Client: The target is the YCII-related domain-containing protein from Sphingomonas sp. Leaf343: MDTYRNRTSGNIMKSYFCKYIPPRPDFFATMTPVETNVMSDRDAWQTTLLNHGLIAAHGSVDDADGRYDVVIYTVATYDDVRDVTAEDPLIRSGIGSYQIFDMPVLRTL

The starting nanobody, numbered sequentially along its chain, is: EVQLVESGGGLVQPGGSLRLSCTASGMISDIVVAGWYRQAPGNQRELAATILGKHIRKYADSVKGRFTISRDKNTVYLQMNSLKPEDTAVYYCHLYARGIGGSYQNYWGQGTQVTVSS

A model of the two together, with the target as the first chain:
């Protein structure tokens, strides 16, 4: 048993590359009033997570099959990123889905 | 209007401990993210610790292993152990939370002074 190893209260943080896949290819251009209200909540939520360092970066990607969002979450485990993505206001409202990938190396300036 | 009440600051010797508390009024129904920021004189404010939901925690490198953030209902805590003079700062509680009427907003405390000195 190694009691001095328990002096650390936090875990090593990792990066997770996450794709938010909207419910349809033209979602961002055709949002309903309900979807727009949820998106407003999501924007505020993401800004807060960014300011707290739980999101390292996020943005939109234009693709031939439709626009989607990328979010790089900084948390300790895969279970943590699953939990944080489940709290996304879009996901809580049943709008779209996430694909979650390990990101072993993230370099920034 | 939501009020955050911070307490637990004070003067402590190096190596000592303090526990900060931040209690949100009954007008808060759901805390999504909570954090403790700190600002030393002449420095920019920095995020020392954050908690998302009930158990996802993140710490600044300078406090890892010494500070623990936690929450119980509408109260957010920061347990600060093995305090060092460089931990001297005003500590601010921050919440991203649902207020009355169902809207989510950012709330800030007025700050509590922590001084670590011989």
């Amino acid at each position: 048993m190694d009691t001095y190893r328990n002096r650390t209260s936090g875990n090593i943080m990792k990066s997770y590359f996450c794709k938010y896949i909207p419910p349809r290819p033209d979602f961002f251009a055709t949002m309903t009033p309900v979807e727009t209200n949820v998106m407003s909540d999501r924007d505020a939520w993401q800004t807060t997570l960014l300011n707290h360092g739980l999101i390292a970066a996020h943005g939109s990607v234009d693709d031939a099959d439709g626009r989607y969002d990328v979010v790089i979450y900084t948390v300790a485990t895969y279970d943590d990123v699953r939990d944080v993505t489940a709290e996304d206001p879009l996901i809580r409202s049943g709008i779209g889905s996430y694909q979650i990938f390990d990101m072993p190396v993230l370099r920034t300036l | 209007e939501v009020q955050l009440v911070e307490s637990g600051g004070g003067l402590v010797q190096p190596g000592g401990s303090l526990r900060l508390s931040c209690t949100a009024s009954g007008m808060i129904s759901d805390i999504v993210v909570a954090g403790w920021y700190r600002q030393a004189p002449g420095n920019q404010r920095e995020l020392a610790a954050t908690i998302l939901g009930k158990h996802i925690r993140k710490y600044a490198d300078s406090v890892k292993g010494r500070f623990t953030i936690s929450r119980d209902k509408n109260t957010v805590y920061l347990q600060m152990n093995s305090l060092k003079p460089e931990d001297t700062a005003v500590y601010y509680c921050h919440l991203y939370a649902r207020g009355i009427g169902g809207s989510y907003q950012n709330y800030w405390g007025q700050g509590t002074q922590v001084t670590v000195s011989s």

Consultant: Every structure and change in binding here is computed, not measured.

Client: How does p.Val33Tyr rank against the reference, our best design so far?

Consultant: Far below it, by prediction. Val33, in CDR1, rests against the target's Thr48 and His52. With tyrosine there is no reliable pose, perhaps because the ring overfills that space.

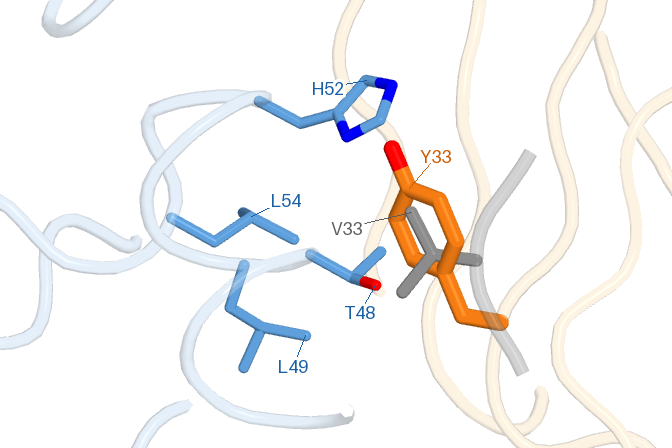
p.Val33Tyr near target Thr48 and His52, with the old side chain gray, the new one orange and target residues blue. Dashes in these pictures mark polar contacts in a single prediction; the text follows the consensus of the predictions, so the two can differ.

Client: Were the binder to carry p.Lys58Tyr, how would it fare?

Consultant: Likely far worse. Lys58, in CDR2, lies along the target's Met13, Gly53 and Leu54. The variant cannot be placed confidently; a rigid ring may not follow that surface as flexible lysine does.

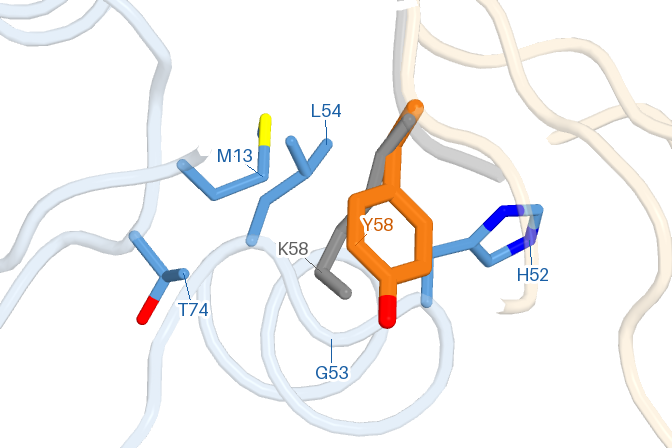
p.Lys58Tyr laid onto the earlier pose, near target Met13, Gly53 and Leu54.

Client: Does p.His94Leu bind more tightly or more loosely?

Consultant: More loosely, as modelled. His94, in CDR3, touches and hydrogen-bonds to the target's His52. Leucine's side chain cannot make that bond, which may explain why the pose becomes uncertain.

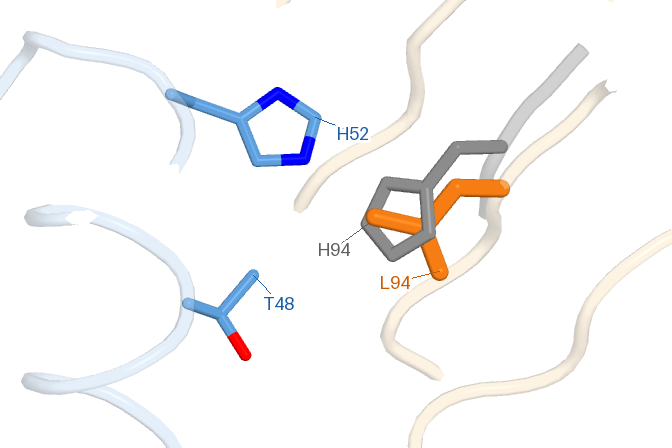
p.His94Leu near target Thr48 and His52.

Client: Assuming p.Val33Thr/p.Tyr59Asn were built, would it beat the reference?

Consultant: Probably not; it is expected to fall short. Threonine brings a hydroxyl to valine's contact with target Thr48 and His52, while asparagine replaces a CDR2 ring touching target Gly10. No dependable pose emerges, and either mutation could be responsible.

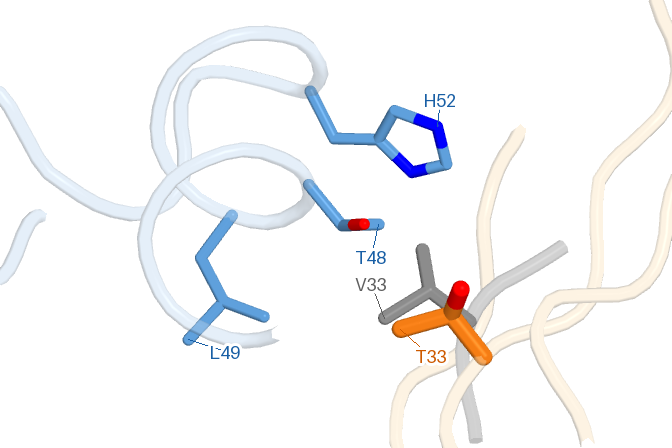
p.Val33Thr near target Thr48, Leu49 and His52.

Client: Identify the impact of p.Lys58Asn.

Consultant: Predicted binding is about unchanged, and the reference stays. Asparagine keeps target Met13 and trades Gly53 and Leu54 for a hydrogen bond to the target's His52 backbone. The binder's framework Tyr37 also bonds to the backbone of target Asn51. These gains may offset the lost packing.

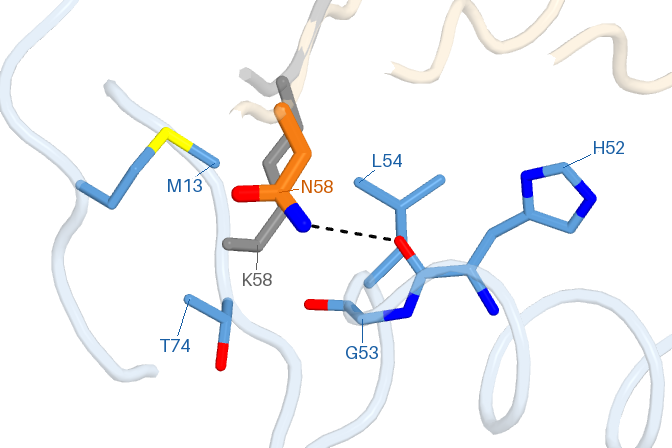
p.Lys58Asn near target Met13, His52, Gly53 and Leu54.

Client: Where does p.Thr50Ile/p.Tyr59Leu rank?

Consultant: Below the reference in the predictions, with no clear pose. Isoleucine removes the hydrogen bond from CDR2's Thr50 to target His52, a plausible cost, but the ring beside target Gly10 disappears too.

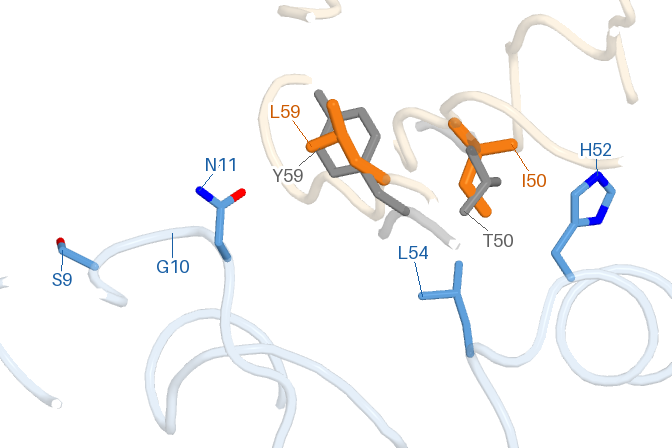
p.Thr50Ile/p.Tyr59Leu near target Gly10, His52 and Leu54.

Client: How would the binder fare with p.Leu52Glu?

Consultant: Likely far worse. The binder's Leu52, in CDR2, sits against the target's Leu54 and Val84. Burying a charge on that hydrophobic patch is probably costly, and no convincing pose remains.

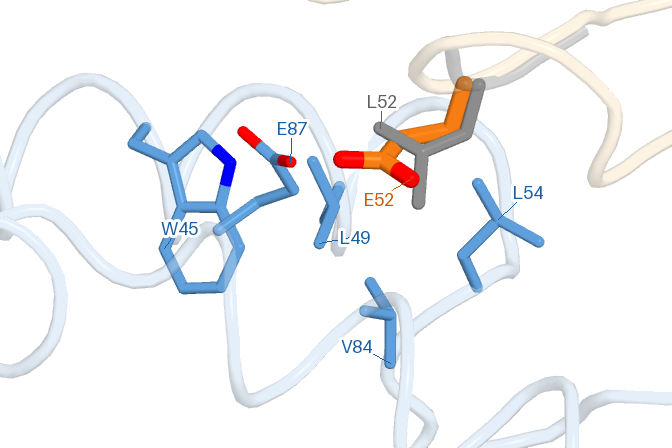
p.Leu52Glu near target Leu54, Val84 and Glu87.

Client: Is binding tighter or looser with p.Tyr59Met/p.Tyr96Glu?

Consultant: Much looser, by prediction, and the pose is unresolved. Tyr96, in CDR3, covers the target's Ala44, Trp45 and Thr48, a largely nonpolar helix face that should suit glutamate poorly. Methionine also alters the contact with target Gly10, so the blame cannot be assigned.

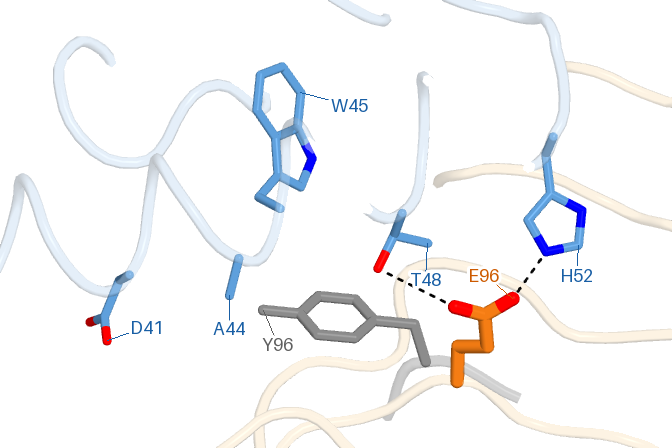
p.Tyr96Glu near target Ala44, Trp45 and Thr48.

Client: Would p.Leu52Phe beat the reference?

Consultant: Most likely yes, by a wide predicted margin, and it becomes the reference. Phenylalanine keeps the target's Leu54 and Val84 and also reaches Trp45, Leu49 and Glu87. The larger ring seems to fill a hydrophobic hollow that leucine only partly occupies.

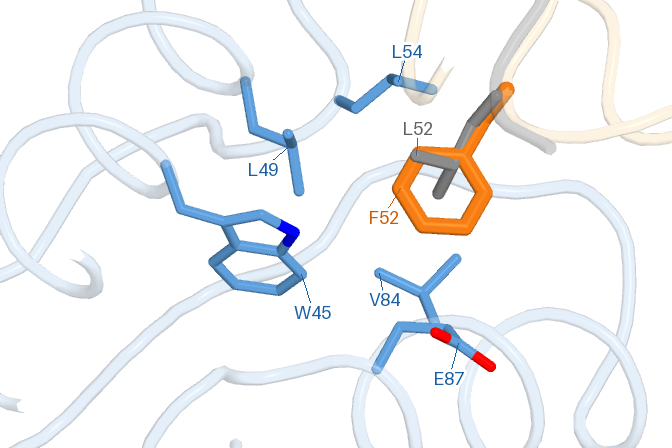
p.Leu52Phe near target Trp45, Leu49, Leu54, Val84 and Glu87.

Client: What is the impact of p.Ile56Val?

Consultant: Computed binding is essentially unaffected, so the reference stays. Ile56, in CDR2, touches target Asp80. Valine adds target Val75 and Val84, but the extra contacts bring no evident benefit.

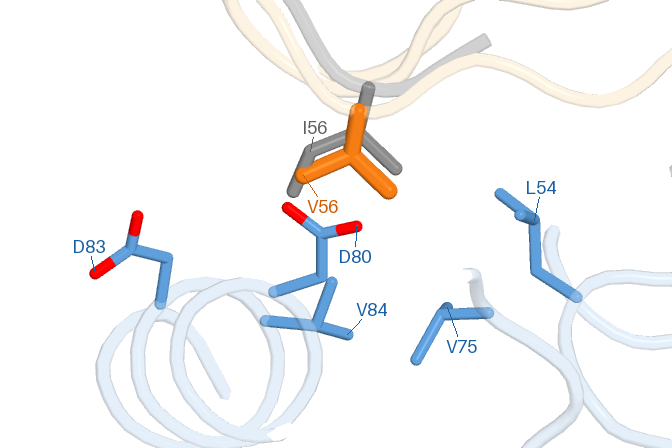
p.Ile56Val near target Val75, Asp80 and Val84.

Client: How does p.Ala34His/p.Ile56His rank?

Consultant: Far below the reference, as modelled, without a trustworthy pose. Ala34, in CDR1, only grazes target His52, while Ile56 meets target Asp80. A larger, polar ring could fit badly at either position.

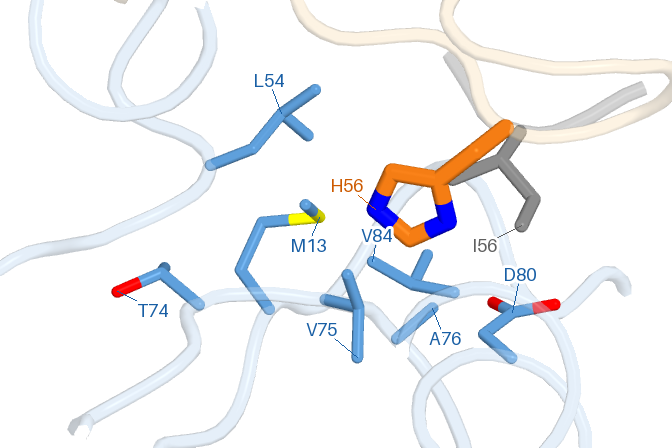
p.Ile56His laid onto the earlier pose, near target Val75, Asp80 and Val84.

Client: Were it to carry p.Tyr96Asp/p.Asn106Asp, how would it do?

Consultant: Likely far worse, with no settled pose. An acid again replaces the ring on target Ala44, Trp45 and Thr48. CDR3's Asn106 only brushes target Thr48 in this reference, so I suspect position 96, though neither mutation is tested alone.

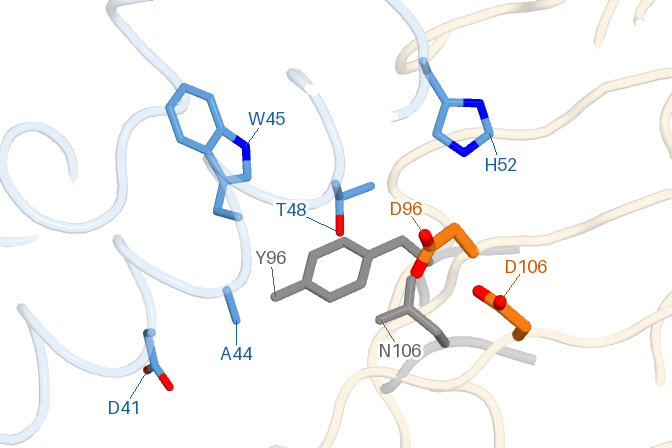
p.Tyr96Asp/p.Asn106Asp near target Asp41, Ala44, Trp45 and Thr48.

Client: Does p.Val33Leu/p.Phe52Leu tighten or loosen binding?

Consultant: It is predicted to loosen it greatly. Leu33 adds target Leu49 to valine's contacts, and the binder's Tyr37 meets target His52, but the binder's Leu52 loses target Trp45 and Glu87. Undoing the earlier phenylalanine gain could explain this, leaving Leu33's effect unknown.

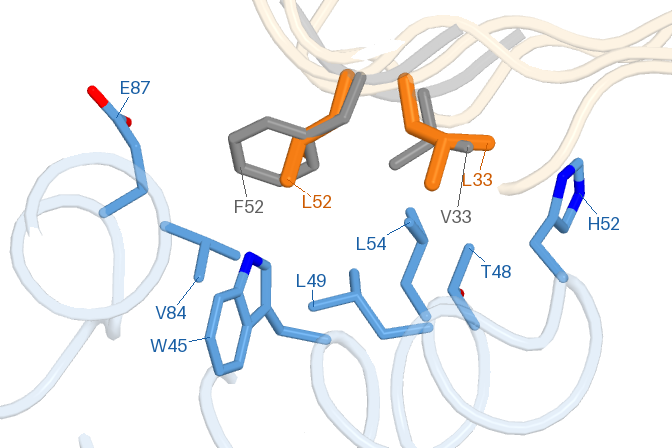
p.Val33Leu/p.Phe52Leu near target Trp45, Leu49, His52 and Glu87.

Client: If built, would p.Val32Tyr/p.Lys58Leu outdo the reference?

Consultant: Probably not; it is expected to fall far short. Val32, in CDR1, hardly reaches target Trp45, whereas tyrosine packs there and hydrogen-bonds to target Arg92 and the Glu87 backbone. The binder's Tyr104 also bonds to Arg92. Leu58 keeps target Met13, Gly53 and Leu54 but loses Thr74, which lysine touches in this reference. These contacts do not explain so large a drop.

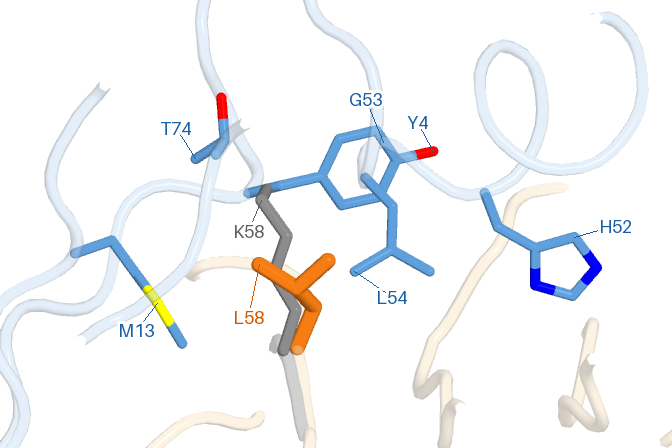
p.Lys58Leu near target Met13, Gly53, Leu54 and Thr74.

Client: Identify the effect of p.Tyr96Phe/p.Ile100Pro.

Consultant: Predicted binding strength increases, making this the reference. Phe96 covers target Ala44, Trp45 and Thr48 without tyrosine's hydroxyl. Position 100, in CDR3, makes no lasting contact before or after, though proline may stiffen the loop. The binder's Val32 now packs against target Trp45, its Arg98 forms a salt bridge with target Asp41, and its Tyr104 touches that aspartate. Neither mutation can take sole credit.

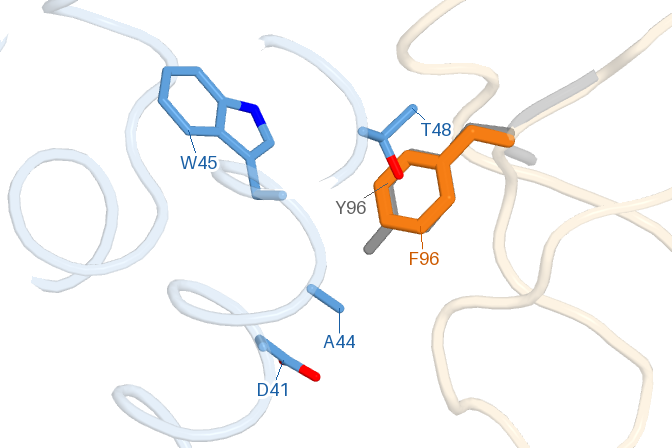
p.Tyr96Phe near target Asp41, Ala44, Trp45 and Thr48.

Client: Where does p.Lys54Gly/p.Ile56Val rank?

Consultant: Below the reference, by prediction. Val56 again adds target Val75 and Val84, and the binder's His55 meets target Asp83. The binder's position 54, in CDR2, has no steady contact as lysine or glycine, so the contacts leave the loss unexplained.

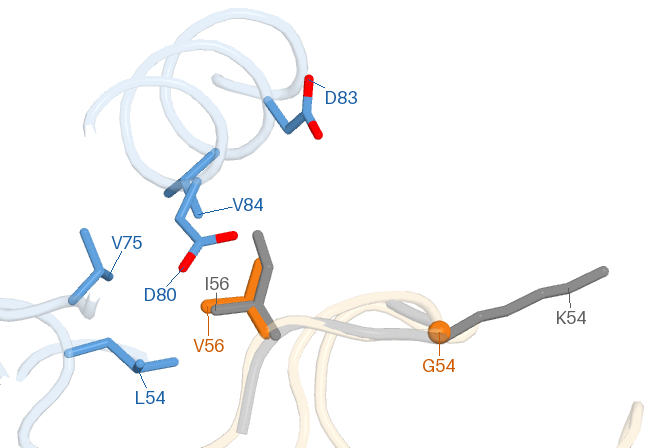
p.Lys54Gly/p.Ile56Val near target Val75, Asp80, Asp83 and Val84.

Client: How would this reference fare with p.Ile56Val alone?

Consultant: Likely on par, so it is not adopted. Valine touches target Val75, Asp80 and Val84, where isoleucine meets only Asp80. That points to Gly54 in the previous step's loss, perhaps through a floppier CDR2.

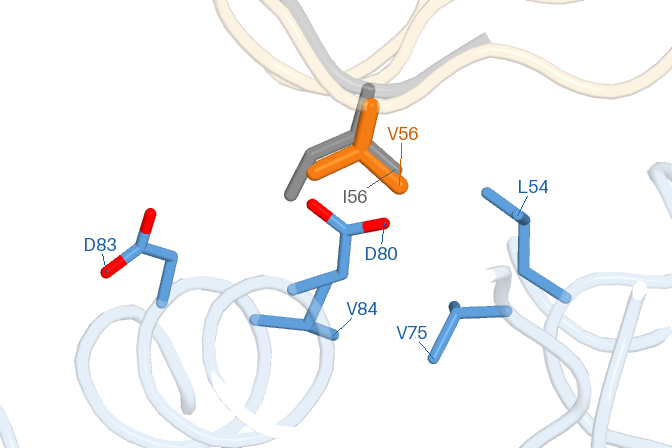
p.Ile56Val near target Val75, Asp80 and Val84.

Client: Does p.Ile56Val/p.Gly99Thr bind more tightly or more loosely?

Consultant: More tightly, as computed, and both mutations are kept. Val56 makes its usual contacts, while position 99, in CDR3, has no steady ones before or after. The pose shifts: the binder's Arg98 swaps its salt bridge from target Asp41 to Glu87, also nearing the like-charged Arg92. The binder's Tyr104 gains target Pro89, and its Val32 leaves target Trp45. Since valine alone is neutral, threonine probably matters, perhaps by reshaping the loop, possibly with valine's help.

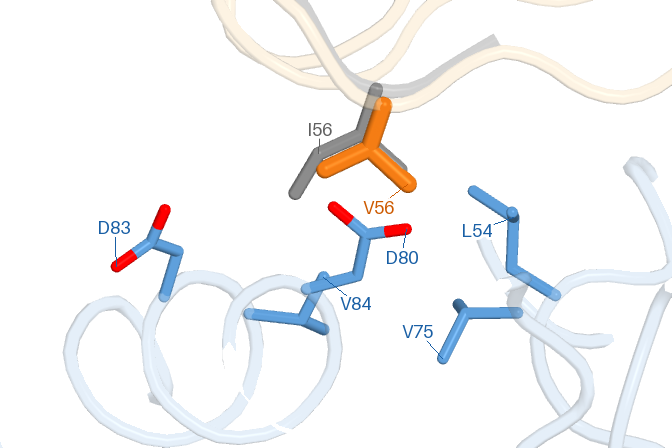
p.Ile56Val near target Leu54, Val75, Asp80 and Val84.

Client: Which design is best overall?

Consultant: The one carrying p.Leu52Phe/p.Ile56Val/p.Tyr96Phe/p.Gly99Thr/p.Ile100Pro, predicted to bind far better than the start, with a confidently modelled interface: EVQLVESGGGLVQPGGSLRLSCTASGMISDIVVAGWYRQAPGNQRELAATIFGKHVRKYADSVKGRFTISRDKNTVYLQMNSLKPEDTAVYYCHLFARTPGGSYQNYWGQGTQVTVSS

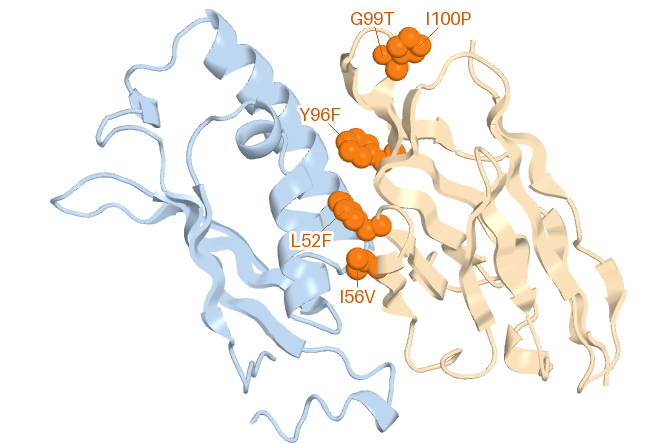
The whole final complex, with the target pale blue, the binder pale orange and side chains that differ from the start as orange spheres.

Client: What does this target want from a binder?

Consultant: The predictions favor phenylalanine at binder position 52, filling the hollow among target Trp45, Leu49, Leu54 and Val84, and an aromatic ring at 96, over target Ala44, Trp45 and Thr48. Around target His52, they favor a compact Val33 and hydrogen bonds from the binder's Thr50 and His94, joined in the final design by Tyr37.

Binder position 56 takes isoleucine or valine, and 58 tolerates lysine or asparagine. Thr99 and Pro100 accompany predicted gains without steady contacts of their own, leaving the binder's Arg98 paired with target Glu87.

The predictions argue against glutamate at binder position 52, tyrosine at 33 or 58, and leucine at 94. With less certainty, since they come in pairs of mutations, they also disfavor acids at 96 and glycine at 54.